# A minibinder for Clostridium holo-[acyl-carrier-protein] synthase

The target is holo-[acyl-carrier-protein] synthase from Clostridium, the enzyme that attaches phosphopantetheine to acyl carrier protein.

Target sequence: MINFTNEIEYKNKIYLGIDTETVSRIQKLNNDLGEHFLRYIYTNKELEIYKENKTSIGYLACIFSMKESISKLLGTGIVGIKWTHISIEYDKNKSETINLYQSGLNRFKDIGGKKIYSSFSFFGEEVITIAISE

The site is mostly β-sheet, with an exposed edge and a largely hydrophobic face. An 82-residue minibinder pairs its first strand with the edge and lays two helices across the face.

Starting binder: MKIEISIGNLRIVLGDRGVLRETAKTPEEKKIVKEFIEELRKIVEAFAKALEEGINDEEVKKFIKELIRLVRETKRKLKKVQ

Backbone model:
């Protein structure tokens, strides 16, 4: 058993979520549940970008996984907050903007969060997402 | 502090008192998870110190890249024994 606490007794509290996902799993969810899946997980703006730009299922998988990572950072897991209360925006330079609303924002304030840092990386059909906060 | 990680089907939850939960089943998986947690601890500890000293966004990105490399390598090792 590794005692993690002896090594991280600093004033700042670190919150970290890490998630991996596969494009094929998201493709299957979309195939099986369709619009119900899309509306449950993604904000209207995220879906607009997906449909308007004809982006791949990879975009959906990246956002899905990032929302998982952020919910882990918030300490609730995704069951504890509404998916659409986390909004992810990627720009052309692969930077992302994370906006939290309602239950997501309230939880972030509860943990005393100041800033979320995040990144993602694809390896074939898999995506790794990381969200970390001070 | 709470750190929660999913790598494929593997789930790891770390708290102030160490490992709260991990779902590794085989001795080989448990060894890989132990190594992952040890390396994760080093990266997170360095990051926490840097935050106390005031780091910029580019330095934060370097720590995140280290985490991504660690997760990728850990997943590769897990695939070999699963």
């Amino acid at each position: 058993m590794i005692n993690f606490t002896n090594e991280i007794e600093y004033k700042n509290k670190i919150y970290l979520g890490i998630d991996t996902e596969t494009v094929s799993r998201i493709q299957k969810l979309n195939n099986d549940l369709g619009e119900h899946f899309l509306r449950y997980i993604y904000t209207n703006k995220e879906l607009e970008i997906y449909k308007e730009n004809k982006t791949s299922i990879g975009y959906l998988a990246c956002i899905f996984s990032m929302k998982e990572s952020i919910s882990k950072l918030l300490g609730t897991g995704i069951v504890g907050i509404k998916w659409t209360h986390i909004s992810i925006e990627y720009d052309k330079n692969k930077s992302e903007t994370i906006n939290l609303y309602q239950s997501g924002l309230n939880r972030f304030k509860d943990i005393g969060g100041k800033k979320i840092y995040s990144s993602f990386s694809f390896f074939g059909e898999e995506v790794i997402t990381i969200a970390i906060s001070e | 502090m709470k750190i929660e990680i999913s790598i494929g089907n593997l789930r790891i939850v770390l708290g102030d008192r160490g490992v709260l939960r991990e779902t590794a089943k085989t001795p080989e998986e448990k060894k890989i998870v132990k190594e992952f947690i040890e390396e994760l601890r080093k990266i997170v500890e360095a990051f926490a110190k840097a935050l106390e000293e005031g780091i910029n966004d580019e330095e934060v990105k370097k720590f995140i890249k280290e985490l991504i490399r660690l997760v990728r390598e850990t997943k590769r090792k897990l695939k070999k024994v699963q």

All structures and binding effects here are computed, not measured. Each variant is compared with its parent, the best design so far. Target residues are always marked as such; all others belong to the binder.

## The helices over the sheet

The first variant combines K2M, L51N, E52I and L67Y. Lys2, in strand 1, only grazes the target. In helix 1, Leu51 rests on target Glu134, while Glu52 touches target Tyr10 and hydrogen-bonds to the backbone of target Lys11. Leu67, in helix 2, sits on target Ile130.

Computed binding goes down sharply. Tyr67 adds contact with target Ile18, but Glu4 loses its backbone pairing with target Leu16 and Ile18. The ring may pry the strand loose, though any of the changes could contribute.

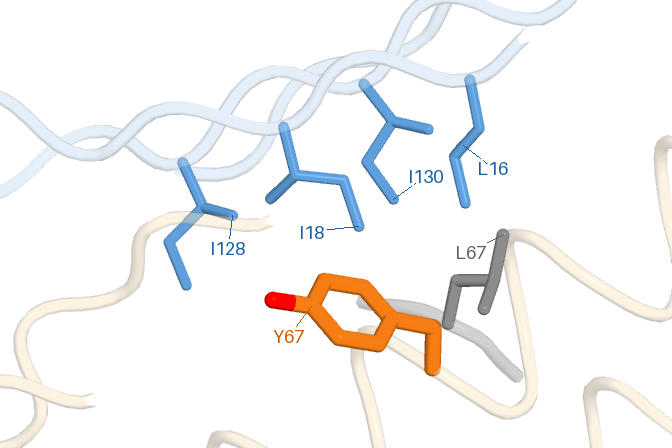
L67Y among target Leu16, Ile18, Ile128 and Ile130, with the old side chain gray, the new one orange and target residues blue. Here and below, any dashes link polar atoms that lie close in one sampled model; the text follows the consensus of the predictions, so the two can differ.

L67W alone replaces that same leucine over target Ile130, and is predicted to be deleterious. Tryptophan also reaches target Ile132, but Ile64 leaves target Ser118 and Lys79 loses its salt bridge to target Glu126. A bulky ring here probably disturbs the seating of helix 2.

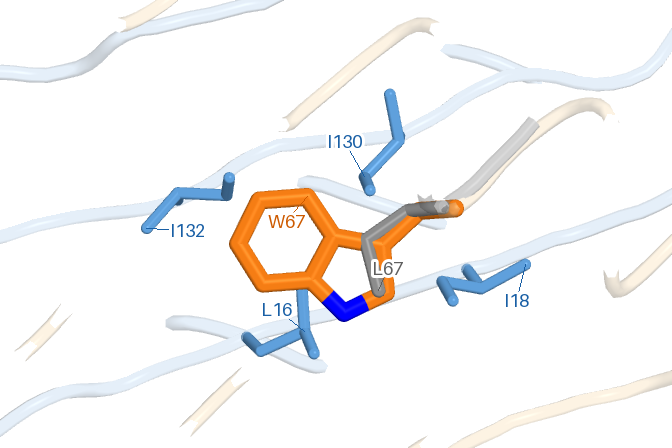
L67W with target Leu16, Ile18, Ile130 and Ile132.

E45R reverses the charge of a helix 1 residue lying against target Tyr10. The predicted effect is neutral. Arg45 forms a salt bridge with target Glu7 while Ala48 loses target Tyr10, so gain and loss may cancel.

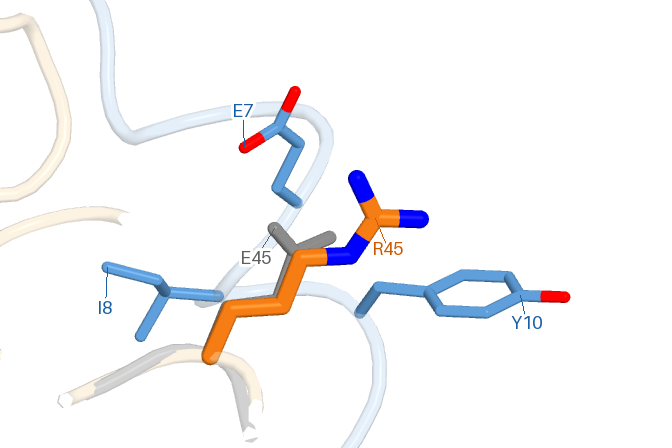
E45R with target Glu7, Ile8 and Tyr10.

R17Y, E52N, D57V and I64A come together. Loop residue Arg17 has no stable partner, and Glu52 meets target Tyr10 and Lys11. In helix 2, Asp57 pairs with target Lys115, and Ile64 covers target Tyr117, Ser118, Ser119 and Ile132.

Computed binding goes down. Asn52 hydrogen-bonds to the backbone of target Glu9 and Lys11, but Val57 cannot keep the salt bridge and Ala64 hardly reaches the sheet. Those losses plausibly dominate.

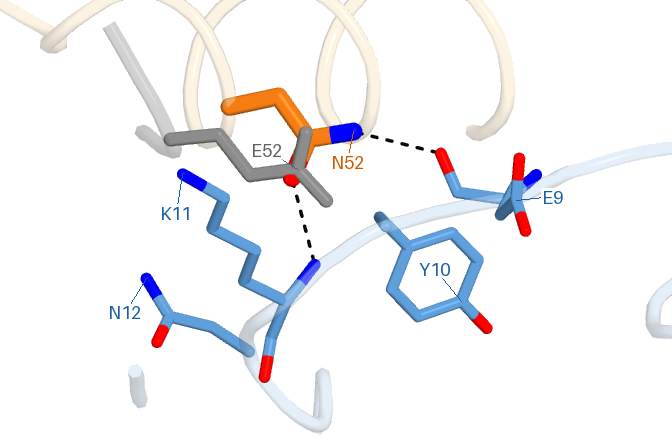
E52N beside target Glu9, Tyr10, Lys11 and Asn12.

## The edge strand and the end of helix 2

The next variant carries S6D, L67F, I68V and V71I. Ser6 pairs through its backbone with target Ile18 and Thr20 and hydrogen-bonds to target Lys72. Leu67 and Ile68 share target Ile130, Ile68 also meets target Ser121, and Val71 touches target Ile18 and Ile128.

The set is predicted to be strongly deleterious. Asp6 gains a salt bridge to target Lys72 but sits near the like charge of target Asp19, and both it and Gly8 lose their bonds to target Thr20. Repulsion may fray the strand, although Val68 also loses packing and Phe67 again brings a ring onto the sheet.

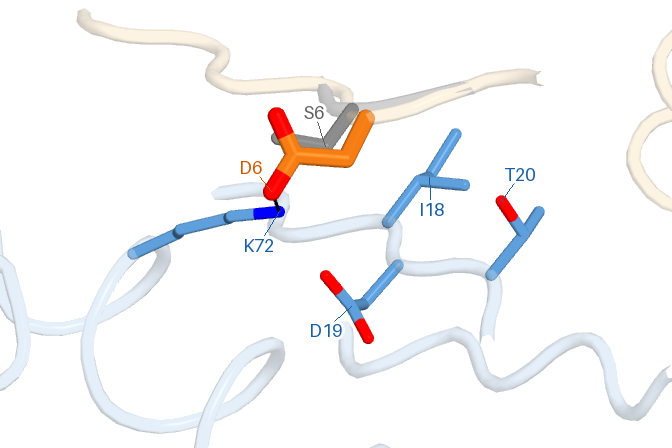
S6D with target Ile18, Asp19, Thr20 and Lys72.

K79R exchanges a lysine that forms a salt bridge with target Glu126. Computed binding holds steady. Arginine makes the same bridge, so either cation seems to serve.

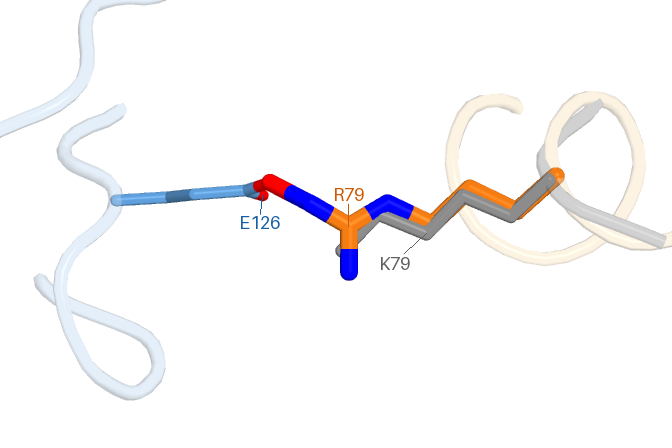
K79R opposite target Glu126.

I5L alters the strand residue resting on target Ile18, and computed binding goes down. Leucine keeps that contact and Lys2 gains backbone pairing with target Ile14, but Ser6 loses its pairing with target Thr20. Branching farther from the backbone may nudge this end of the strand away.

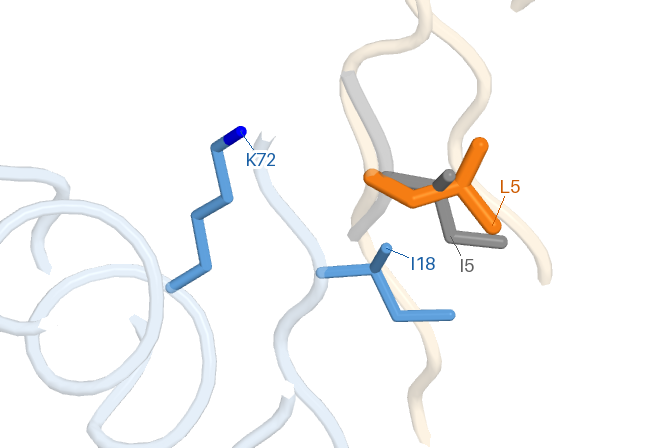
I5L with target Ile18 and Lys72.

E4M, F47Q, E52R and R72S span the interface. Glu4 pairs with target Leu16 and Ile18 and leans on target Lys72. Phe47 covers target Ile14 and Ile132, Glu52 meets target Tyr10 and Lys11, and Arg72 lies on target Phe123.

This combination is predicted to be deleterious. Met4 reaches target Gly75 but loses the pairing with target Leu16, and the other new side chains make little or no contact. Removing phenylalanine from a hydrophobic patch is one likely cost.

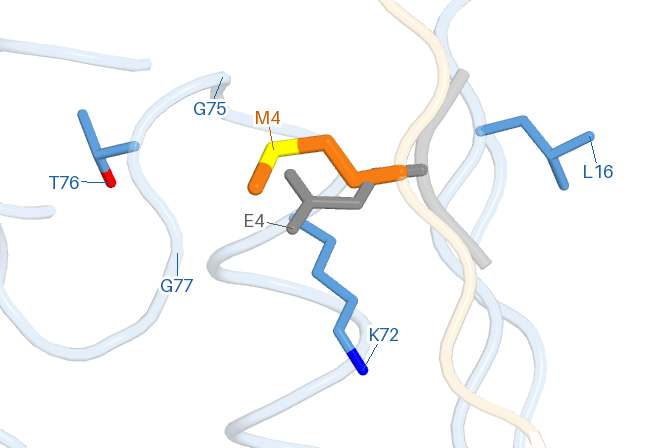
E4M with target Leu16, Lys72, Gly75, Thr76 and Gly77.

K2R replaces a lysine that only brushes target Ile14, Tyr15, Leu16 and Gly75. Computed binding goes up, and this variant becomes the parent. Arg2 lies against target Tyr15 and Gly75, and its backbone hydrogen-bonds to target Ile14 and Leu16. The broader side chain probably steadies the start of the strand, extending the shared sheet.

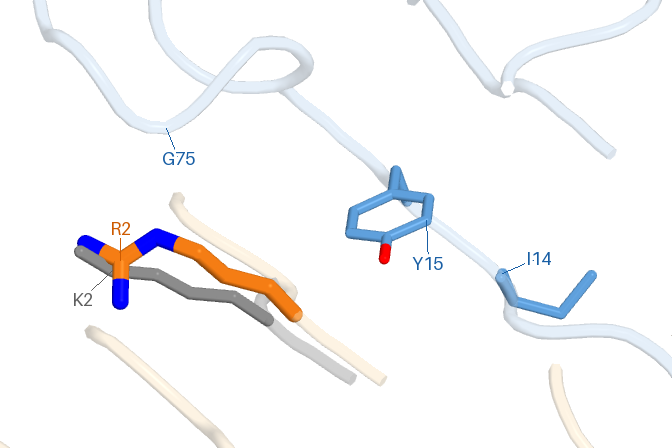
K2R with target Ile14, Tyr15 and Gly75.

Onto the Arg2 parent go I5Y, G18F, L67Y and K75Y. Ile5 touches target Ile18, loop residue Gly18 has no regular partner, Leu67 sits on target Ile130, and Lys75 forms a salt bridge with target Glu126.

The predicted effect is strongly deleterious. The binder cannot be placed reliably, so its new contacts are unknown. Crowding by the added rings is only a guess.

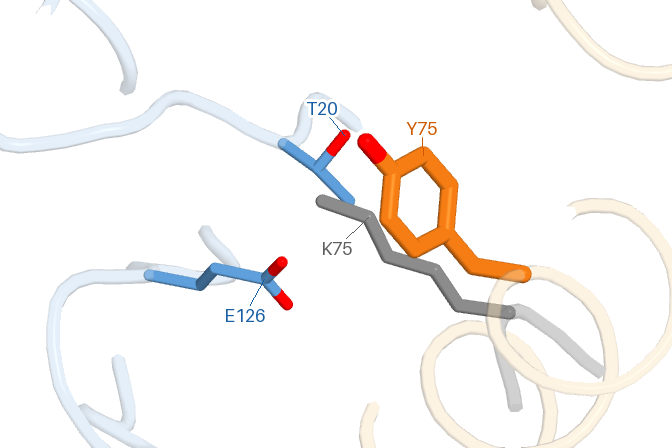
K75Y near target Thr20 and Glu126, with the variant superimposed on the parent's pose.

## The flank facing the target's N-terminal region

R41Y changes a helix 1 arginine that touches target Phe4 in the starting design but has no lasting contact in this parent. It is predicted to be neutral. Tyrosine finds no partner either, which likely explains the indifference.

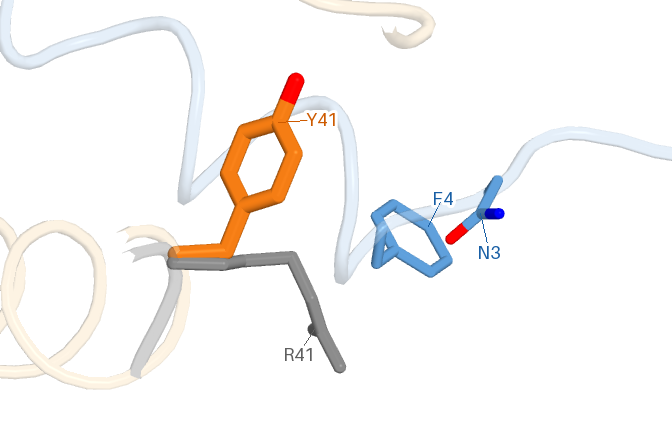
R41Y near target Asn3 and Phe4.

With R17L, a loop arginine that makes no stable contact becomes hydrophobic. Computed binding is essentially unchanged. Leucine also stays free of the target, suggesting that this position lies outside the working interface.

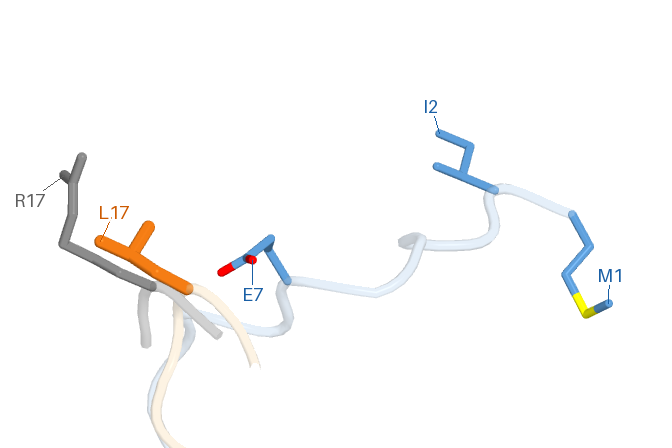
R17L near target Met1, Ile2 and Glu7.

E52K reverses the charge of Glu52, which in this parent rests on target Lys11. The change is predicted to be neutral. Lys52 merely skims target Tyr10, so the old contact appears to be worth little.

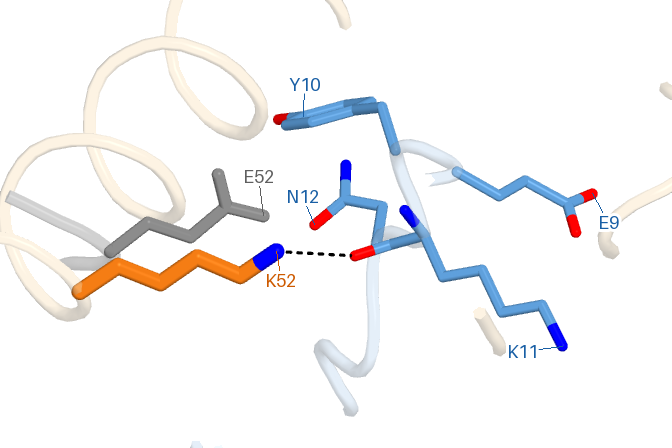
E52K with target Glu9, Tyr10, Lys11 and Asn12.

E52Y puts a ring in place of the same glutamate beside target Lys11. Computed binding stays level. Tyr52 lies against target Asn6 and Tyr10, and Met1 pairs with the backbone of target Asn12. The contacts do not explain why these additions bring no gain.

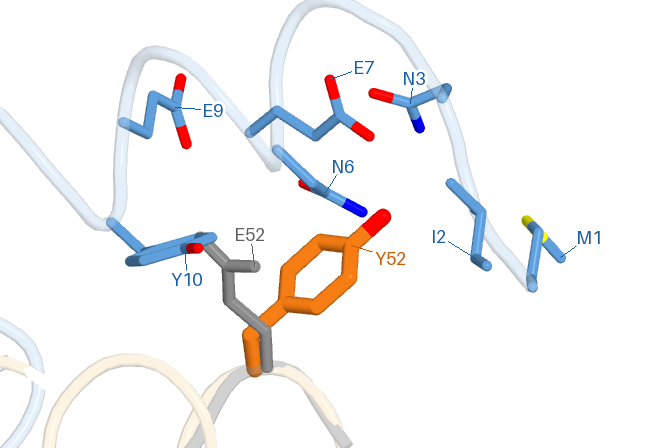
E52Y with the target's N-terminal residues, including Asn6, Glu7, Glu9 and Tyr10.

## The hydrophobic face and its border

Still on the Arg2 parent, a variant combines L40Q, A48E, V71A and K79M. Leu40 grazes target Leu16, Ala48 sits on target Ile14, Val71 contacts target Ile18 and Ile128, and Lys79 is now only loosely against target Glu126.

Computed binding goes down steeply. Glu48 presses a charge against target Ile14, Ala71 no longer reaches target Ile18, and Leu67 loses target Ile130. Poorer hydrophobic packing is the likely cause, though no single change is isolated.

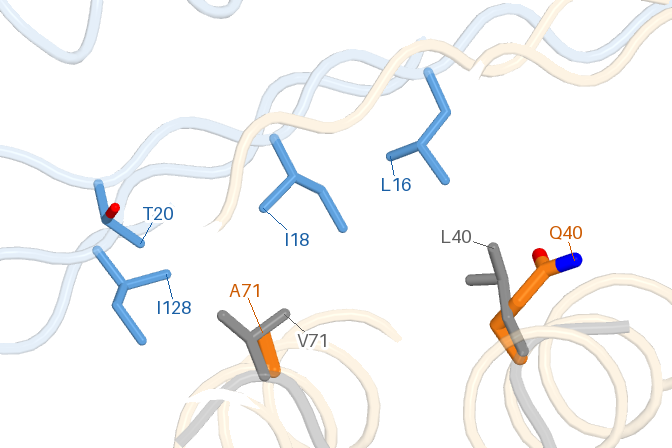
V71A and L40Q with target Leu16, Ile18, Thr20 and Ile128.

G8K adds a side chain just past strand 1, where the Gly8 backbone hydrogen-bonds to target Thr20. It is predicted to be deleterious. That bond survives, while Lys75 shifts its packing from target Glu126 to target Thr20. These contacts explain little; the turn may prefer glycine's backbone freedom.

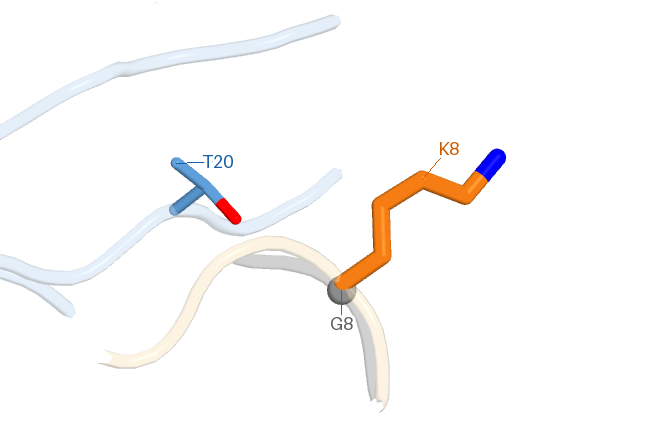
G8K beside target Thr20.

Another variant joins L40Y, F47E, A48E and K79R. Phe47 covers target Ile14, Tyr117 and Ile132, and Ala48 shares target Ile14. Leu40 lightly touches target Leu16, as Lys79 does target Glu126.

The result is predicted to be strongly deleterious. The binder shifts, both new glutamates largely disengage, and Arg2 loses its pairing with target Ile14, although Tyr40 meets target Leu16 and Arg79 bridges to target Glu126. Since K79R alone is neutral in the earlier parent, suspicion falls on helix 1, especially the carboxylates facing a nonpolar patch.

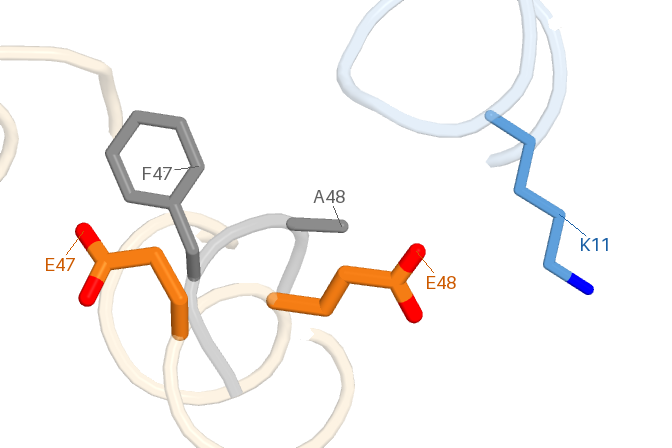
A48E and F47E near target Lys11, with the parent superimposed on the variant's pose.

I5A, A48I, E52Q and I64L alter the strand and both helices. In the parent, Ile5 touches target Ile18, Ala48 target Ile14, Glu52 target Lys11, and Ile64 target Tyr117.

The combination is predicted to be beneficial and is carried forward. Ala5 and Ile48 keep their partners, while Gln52 makes only glancing contact. Leu64 spreads over target Tyr117, Ser118 and Ser119, and Ile68 gains target Ser119, Phe120 and Ile128. Helix 2 seems to settle more closely and Ile48 may bury more nonpolar surface, but the credit belongs to the set.

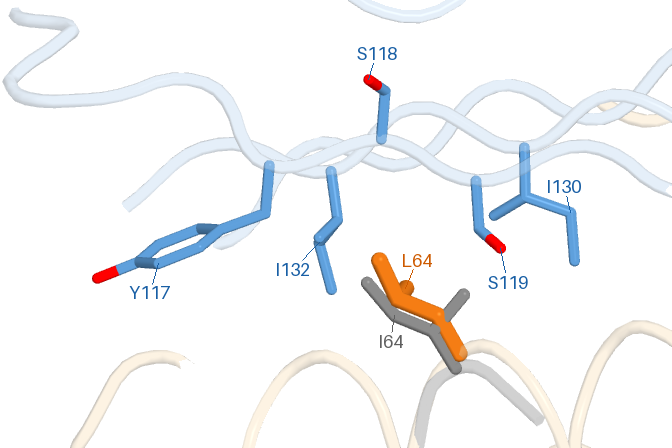
I64L with target Tyr117, Ser118, Ser119, Ile130 and Ile132.

## The whole interface

The best design carries K2R, I5A, A48I, E52Q and I64L. Its computed binding is far above that of the start, and its interface is modelled with confidence.

Final binder: MRIEASIGNLRIVLGDRGVLRETAKTPEEKKIVKEFIEELRKIVEAFIKALQEGINDEEVKKFLKELIRLVRETKRKLKKVQ

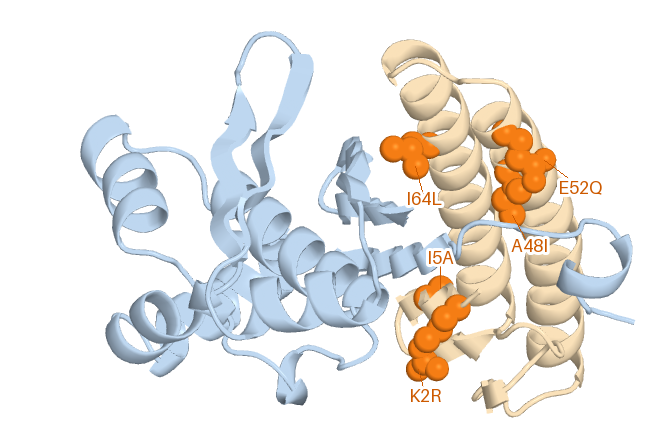
The final complex, with the target pale blue, the binder pale orange and side chains that differ from the start as orange spheres.

The predictions favor a strand whose backbone pairs with the target from its Ile14 to its Thr20, through binder Arg2, Glu4 and Ser6, followed by glycine at position 8. Position 5 accepts isoleucine or, in the final combination, alanine, whereas leucine fares worse. An acid at position 6, beside target Asp19, looks risky.

Over the sheet they favor well-fitted hydrophobic side chains: Phe47 and Ile48 over target Ile132 and Ile14, and the aliphatic row of Val60, Leu64, Leu67, Ile68 and Val71. Complementary charges border this patch, with Asp57 facing target Lys115, Lys61 facing target Glu96, and Lys75 and Lys79 facing target Glu126. Positions 17, 41, 45 and 52 tolerate the single changes tried.

The predictions disfavor aromatic rings at position 67. On the weaker evidence of combined changes, they also argue against polar or acidic residues at 47 and 48, and against smaller side chains at 64, 68 and 71.